# Fitting a nanobody to the sheet of a BolA protein

The surface this nanobody covers is a stretch of β-sheet with helices at its borders, carrying a mix of charged, polar and hydrophobic side chains. It belongs to a BolA family transcriptional regulator from Gammaproteobacteria. All structures and binding changes here come from a computational model, and none is measured.

Target sequence: MRMDYYSDQIEKAITGAKADVTGDGSKFEALVISDSFNSLSTLKRHKLVYAVLDEHIKTGAIHALSIKAFTADEWRDKQSAS

Starting nanobody: QVQLVESGGALVQPGGSLRLSCAASGFTYENLSFRWYRQAPGKEREWVAGIYIVFGSTKYEDSVKGRFTISRDDARNTVYLQMNSLKPEDTAVYYCAKNVYTPGGGLPTYWGQGTQVTVSS

Backbone model:
Amino acid sequence: MRMDYYSDQIEKAITGAKADVTGDGSKFEALVISDSFNSLSTLKRHKLVYAVLDEHIKTGAIHALSIKAFTADEWRDKQSAS
Amino acid sequence: QVQLVESGGALVQPGGSLRLSCAASGFTYENLSFRWYRQAPGKEREWVAGIYIVFGSTKYEDSVKGRFTISRDDARNTVYLQMNSLKPEDTAVYYCAKNVYTPGGGLPTYWGQGTQVTVSS
């Protein structure tokens, strides 16, 4: 339930994003796939995701957040490299 | 046609154990996560446990830590929830859920039909 809420916020804020946020109520992991990440460094991509969830990090609702951010092409290529 | 089917729900005494199964069929897309949820009568559905493939992590809701174990058997396309030291407050319908990656689409969630677990003295 609460994890769905964070996924929805990311998808609303980042154009074309698909997000899967998971966690244990304190520490969270976010997979985000969006072509808006094209030409952005990993650091810049993570900053975009942090900015969406900033309020929840500041209040302590999110104690830790791990991010994996890909374009659709990068996600597809990751599967091919297995 | 994709399908998730839960089984293994039963009536058990407090302190007892059950293993729930969630059999998957018809899926062709890459799995991202497997999750168990539960819903007690008159309550909202709550997350219980999850396997998160991309991050390589397994997580549990605080009230079930040390008692429940989520696992998977890829050969059988099945996810399990081993429930030990069961308490009356664990009484609920248990649902499995799976998230998959769909090219050009989203990260859809598929749900099973649920299996009833009743813990009663």

Residues are numbered sequentially along each chain, not by an antibody scheme. Each design is made from and compared with the reference, meaning the best design so far, which at first is the starting nanobody.

## F55L

Replacing the binder's F55 with leucine is predicted to be damaging. In the reference, this CDR2 phenylalanine lies across two target strands, touching E29, A30 and L31 on one and S66, I67 and K68 on the other. Leucine is also hydrophobic, but probably cannot cover that patch as a flat ring does. The variant has no reliable pose, so its own contacts are unknown.

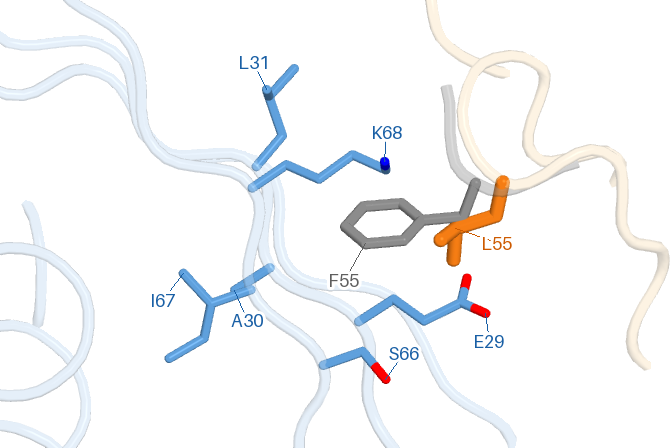
F55L laid onto the earlier pose, with the old side chain gray, the new one orange and target E29 to L31 and S66 to K68 blue. These views use one predicted model apiece and draw its polar contacts as dashes; only those that persist from model to model count as bonds in the text.

## V54L + G105F

With V54L in CDR2 and G105F in CDR3, the design ranks lower. The binder's V54 rests against target L31, K68 and W75, while its G105 only grazes target K18. Both replacements add bulk, so crowding is plausible, but the new complex is too uncertain to show it, and neither replacement can be blamed alone.

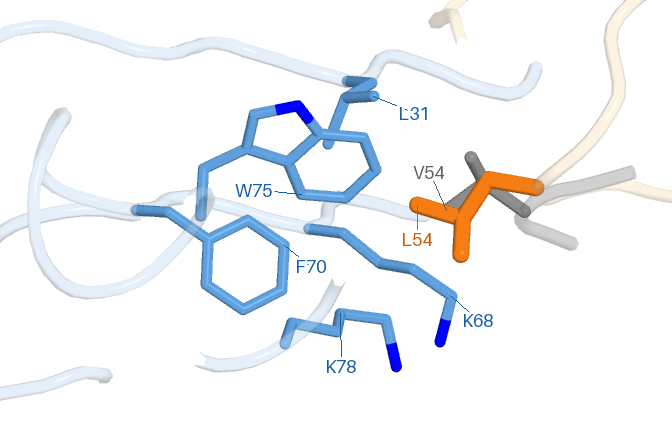
V54L beside target L31, K68, F70, W75 and K78.

## V54W

V54W on its own makes the modelled interaction weaker. No dependable binding geometry emerges for the tryptophan. The space that valine occupies among target L31, K68 and W75 may suit only a compact side chain, which would also fit the result with leucine.

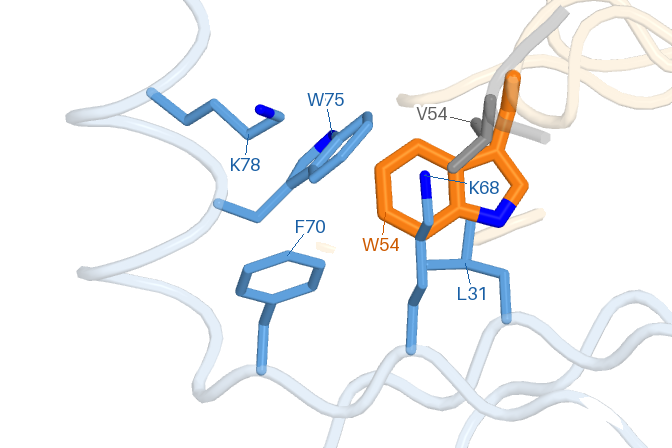
V54W with target L31, K68, F70, W75 and K78.

## E30S + Y52D

The pair E30S + Y52D is predicted to bind more weakly. In CDR1, the binder's E30 touches W75 and Q79 on a target helix and hydrogen bonds to the latter. In CDR2, its Y52 leans on target T22. Serine may be too short to reach the helix, and aspartate may be repelled by nearby target E29. Without a trustworthy pose, both ideas remain guesses.

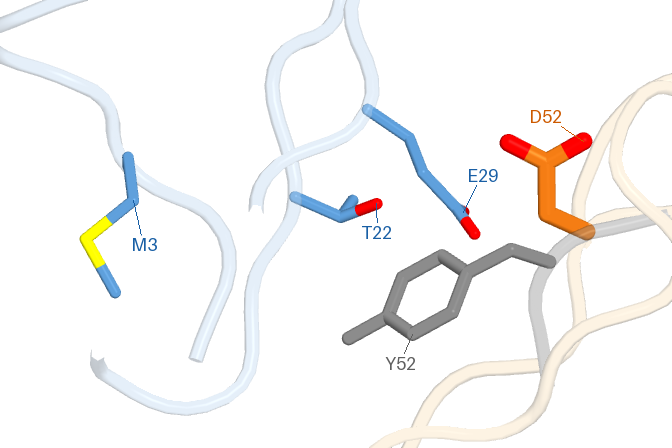
Y52D near target M3, T22 and E29.

## L32Y + F55K

Combining L32Y in CDR1 with F55K ranks lower. The binder's L32 normally meets target L31 and W75, next to the patch under the phenylalanine. The variant cannot be placed with confidence. Tyrosine might crowd its neighbors, or a charged, flexible lysine might be a poor substitute for the ring.

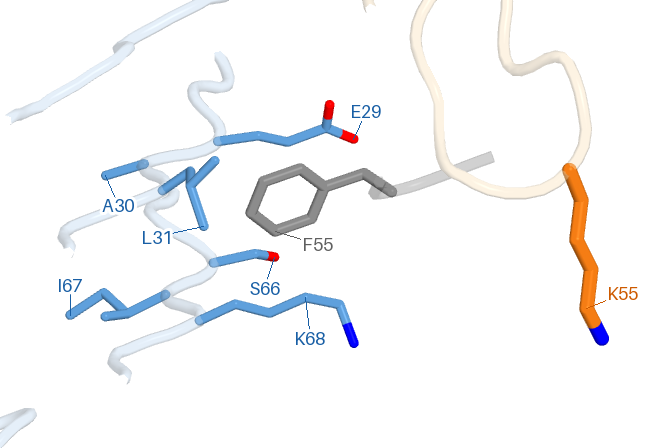
F55K laid onto the earlier pose, over target E29 to L31 and S66 to K68.

## S57H

The CDR2 replacement S57H is predicted to be damaging. Serine's small hydroxyl hydrogen bonds to target E29. Histidine can form hydrogen bonds too, but its ring may not fit the same spacing, and the model leaves its position unresolved.

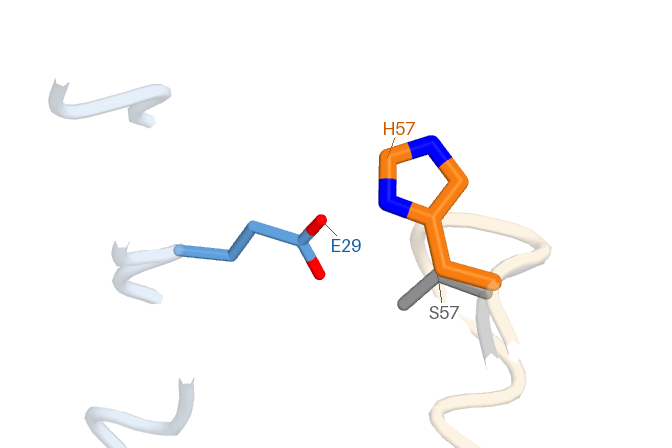
S57H next to target E29.

## N99R + G106N

With N99R + G106N, both in CDR3, the design is predicted to bind far more tightly. The binder's N99 hardly reaches target D20, whereas arginine lies against it and forms a salt bridge. Position 106 only brushes target K18, before and after. A long, positive side chain meeting an aspartate is the likelier explanation, though the two effects are not separated. Both replacements enter the reference.

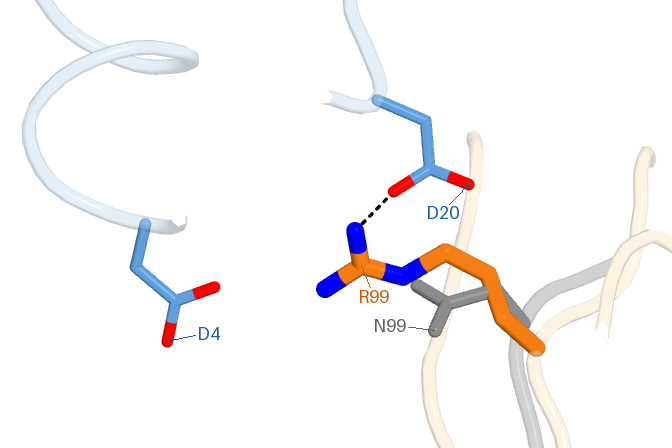
N99R with target D4 and D20.

## F55V

Against this new reference, F55V ranks far lower. Valine is shorter than leucine and presumably cannot span the two target strands that phenylalanine covers. As with the other replacements at this position, no convincing complex is found.

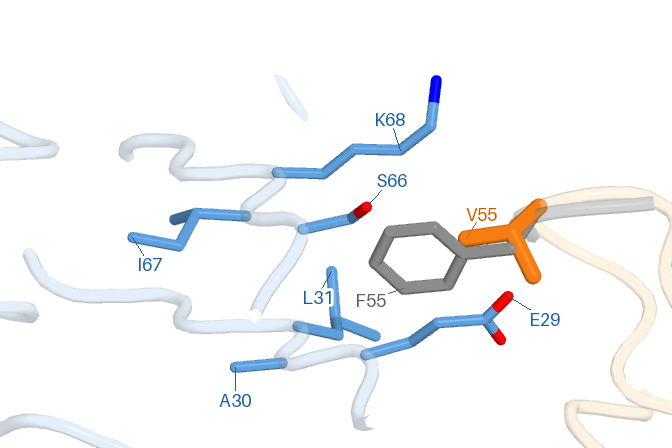
F55V laid onto the earlier pose, facing target E29 to L31 and S66 to K68.

## F55L + R99N

The modelled interaction gets much weaker with F55L + R99N. This design gives up both the ring on the sheet and the arginine that pairs with target D20, and its pose is uncertain. Since F55L is already unfavorable alone, the result cannot tell us how much the arginine is worth.

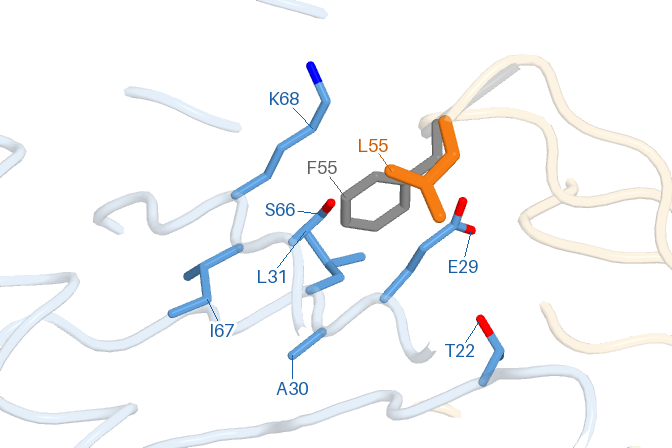
F55L laid onto the earlier pose, among target T22, E29 to L31 and S66 to K68.

## S57R

S57R is predicted to be very damaging. Arginine looks like a natural partner for target E29, yet the model settles on no clear arrangement to replace serine's hydrogen bond. Taken with histidine, this suggests that small size matters more here than opposite charge.

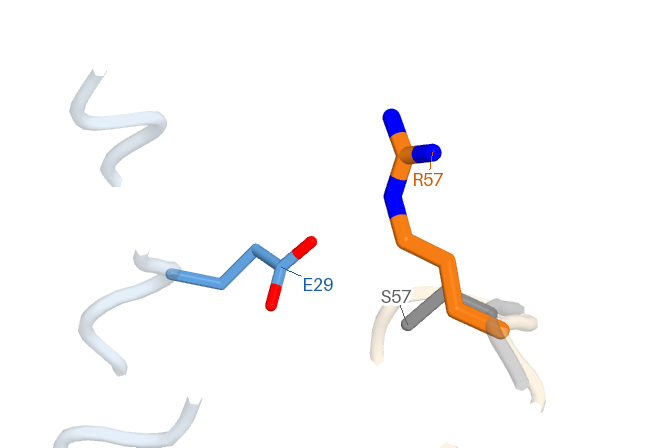
S57R beside target E29.

## G104S

G104S, in CDR3, is predicted to be tolerated, ranking about level with the reference. Neither glycine nor serine keeps steady contact with the target. Elsewhere, binder K59 loses touch with target D24, and binder L107 with target A19, at no apparent cost. The reference keeps its glycine.

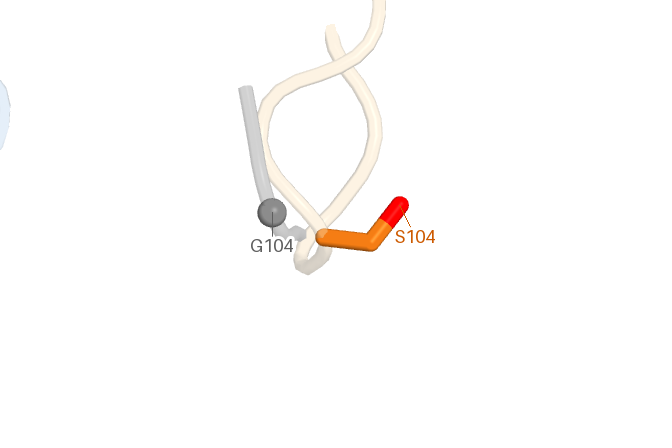
G104S, with no target residue close enough to be drawn.

## Y52N

Replacing Y52 with asparagine ranks higher. Where tyrosine simply rests on target T22, the smaller amide hydrogen bonds to it. Other contacts shift too: binder S33 gains a hydrogen bond to target D20, and binder R35 meets target M3 and forms a salt bridge with target D4, while binder F55 loses target L31. Removing the large ring may let the nanobody settle differently on the sheet. Unlike the earlier aspartate, asparagine also brings no negative charge toward target E29. Y52N is carried forward.

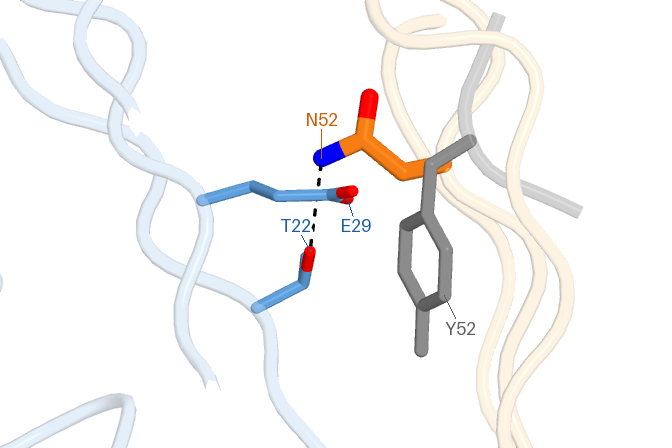
Y52N with target T22 and E29.

## R99P

The R99P design is predicted to bind far more weakly. In the current reference, the arginine forms salt bridges with target E11 and D20 and hydrogen bonds to the backbone of target A19. Proline still touches the aspartate but makes none of these bonds. Binder R35 also loses its links to target M3, D4 and the V21 backbone, so the disturbance seems to spread, perhaps because proline constrains the CDR3 backbone.

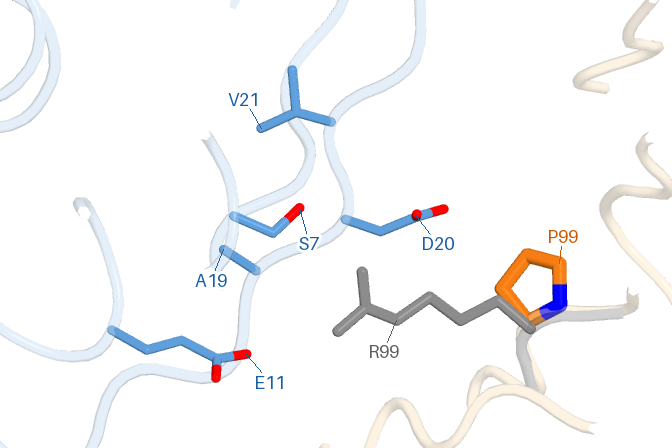
R99P among target S7, E11, A19, D20 and V21.

## K59D

Reversing a CDR2 charge with K59D makes the modelled interaction much weaker. Lysine lies along target G23, D24 and E29 and forms a salt bridge with the last. Aspartate still touches the first two, but puts a negative charge close to both acidic residues, so repulsion is a likely cause. Binder E30 and F55 pick up contacts elsewhere, while binder R35, Y37 and W111 lose contacts at the target's N-terminus.

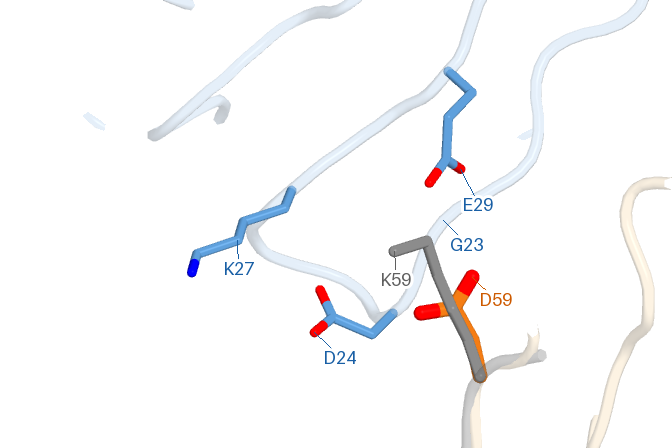
K59D facing target G23, D24, K27 and E29.

## N52S + K59R

Together, N52S + K59R rank far lower. Serine loses asparagine's hydrogen bond and only skims target T22 and E29. The arginine looks well suited, forming salt bridges with target D24 and E29, and binder E30 and F55 gain contacts too. The lost hydrogen bond may matter, but the contacts do not readily explain so large a drop, and neither replacement is tested alone.

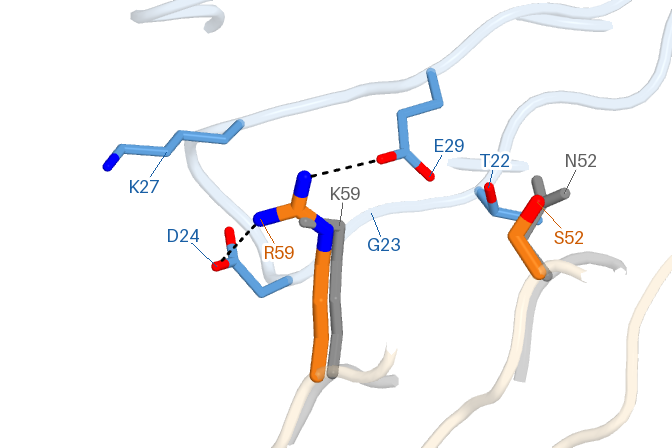
N52S + K59R with target T22, G23, D24, K27 and E29.

## L107I

The CDR3 replacement L107I is predicted to be advantageous. Both side chains lie on target K18, A19 and D20, so the local contacts offer no explanation. Isoleucine branches closer to the backbone and may seat the loop differently. Farther away, binder E30 gains packing and a hydrogen bond with target W75, and binder L32 reaches target D20, although binder R99 loses its salt bridge to target E11. This design becomes the reference.

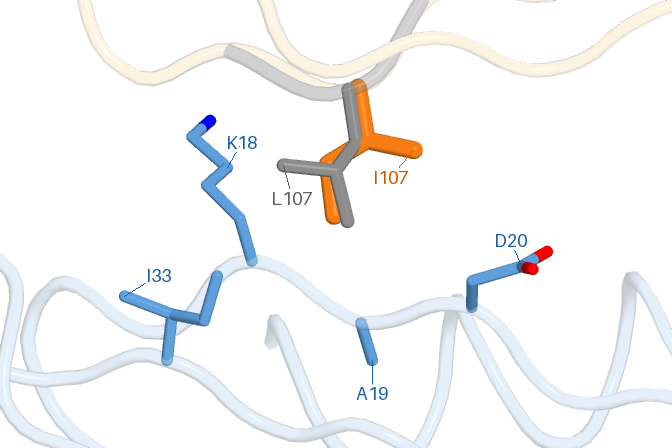
L107I beside target K18, A19, D20 and I33.

## S33T

With S33T in CDR1, predicted binding is essentially unchanged. Serine's hydrogen bond to target D20 gives way to threonine packing against target T22. Binder L32 loses its contact with that aspartate, and binder N52 its packing on target T22. The exchange appears to be about even, and the reference keeps serine.

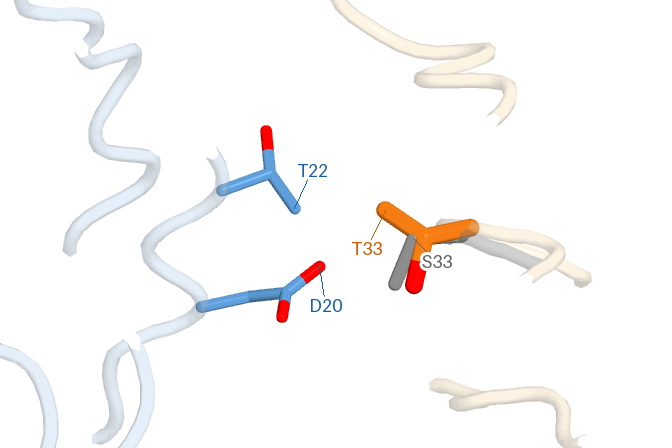
S33T with target D20 and T22.

## Y52N + N99R + G106N + L107I

The best design of the series carries these four replacements. It ranks far higher than the starting nanobody, and its interface is predicted with confidence.

Final sequence: QVQLVESGGALVQPGGSLRLSCAASGFTYENLSFRWYRQAPGKEREWVAGINIVFGSTKYEDSVKGRFTISRDDARNTVYLQMNSLKPEDTAVYYCAKRVYTPGGNIPTYWGQGTQVTVSS

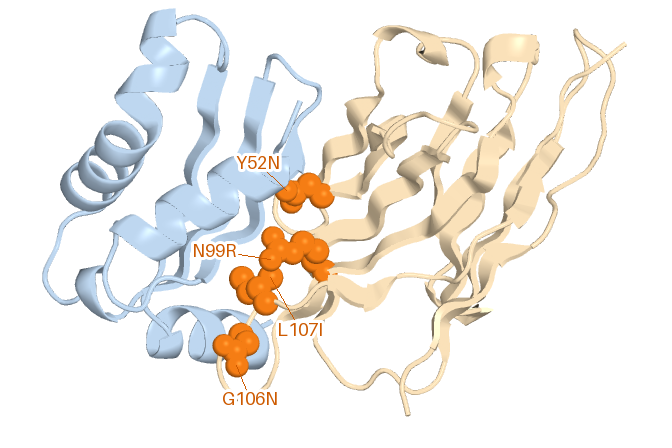
The final complex, with the target pale blue, the binder pale orange and the side chains that differ from the start as orange spheres.

## What this target wants from a binder

The predictions favor closely fitted hydrophobic groups on the sheet. The binder's aromatic F55 spans two strands, its compact V54 sits against target L31 and W75, and its I107 is preferred to leucine along target K18 to D20. Binder E30, L32, W47 and Y101 add surrounding contacts, though none is varied alone.

The target's acidic residues appear to call for positive partners: binder R99 at target D20, binder R35 at target D4 and D20, and binder K59 beside target D24 and E29, although that lysine makes no salt bridge in the final model. Small, neutral hydrogen bonding groups fill the spaces between, with binder N52 on target T22 and binder S57 on target E29. Binder position 33 accepts serine or threonine, and position 104 glycine or serine.

The predictions argue against losing the ring at binder position 55, adding bulk at 54 or 57, and placing proline at 99 or a negative charge at 59. Extra salt bridges do not guarantee a higher rank either, so a complementary charge seems to help only where the side chain and its neighbors also fit.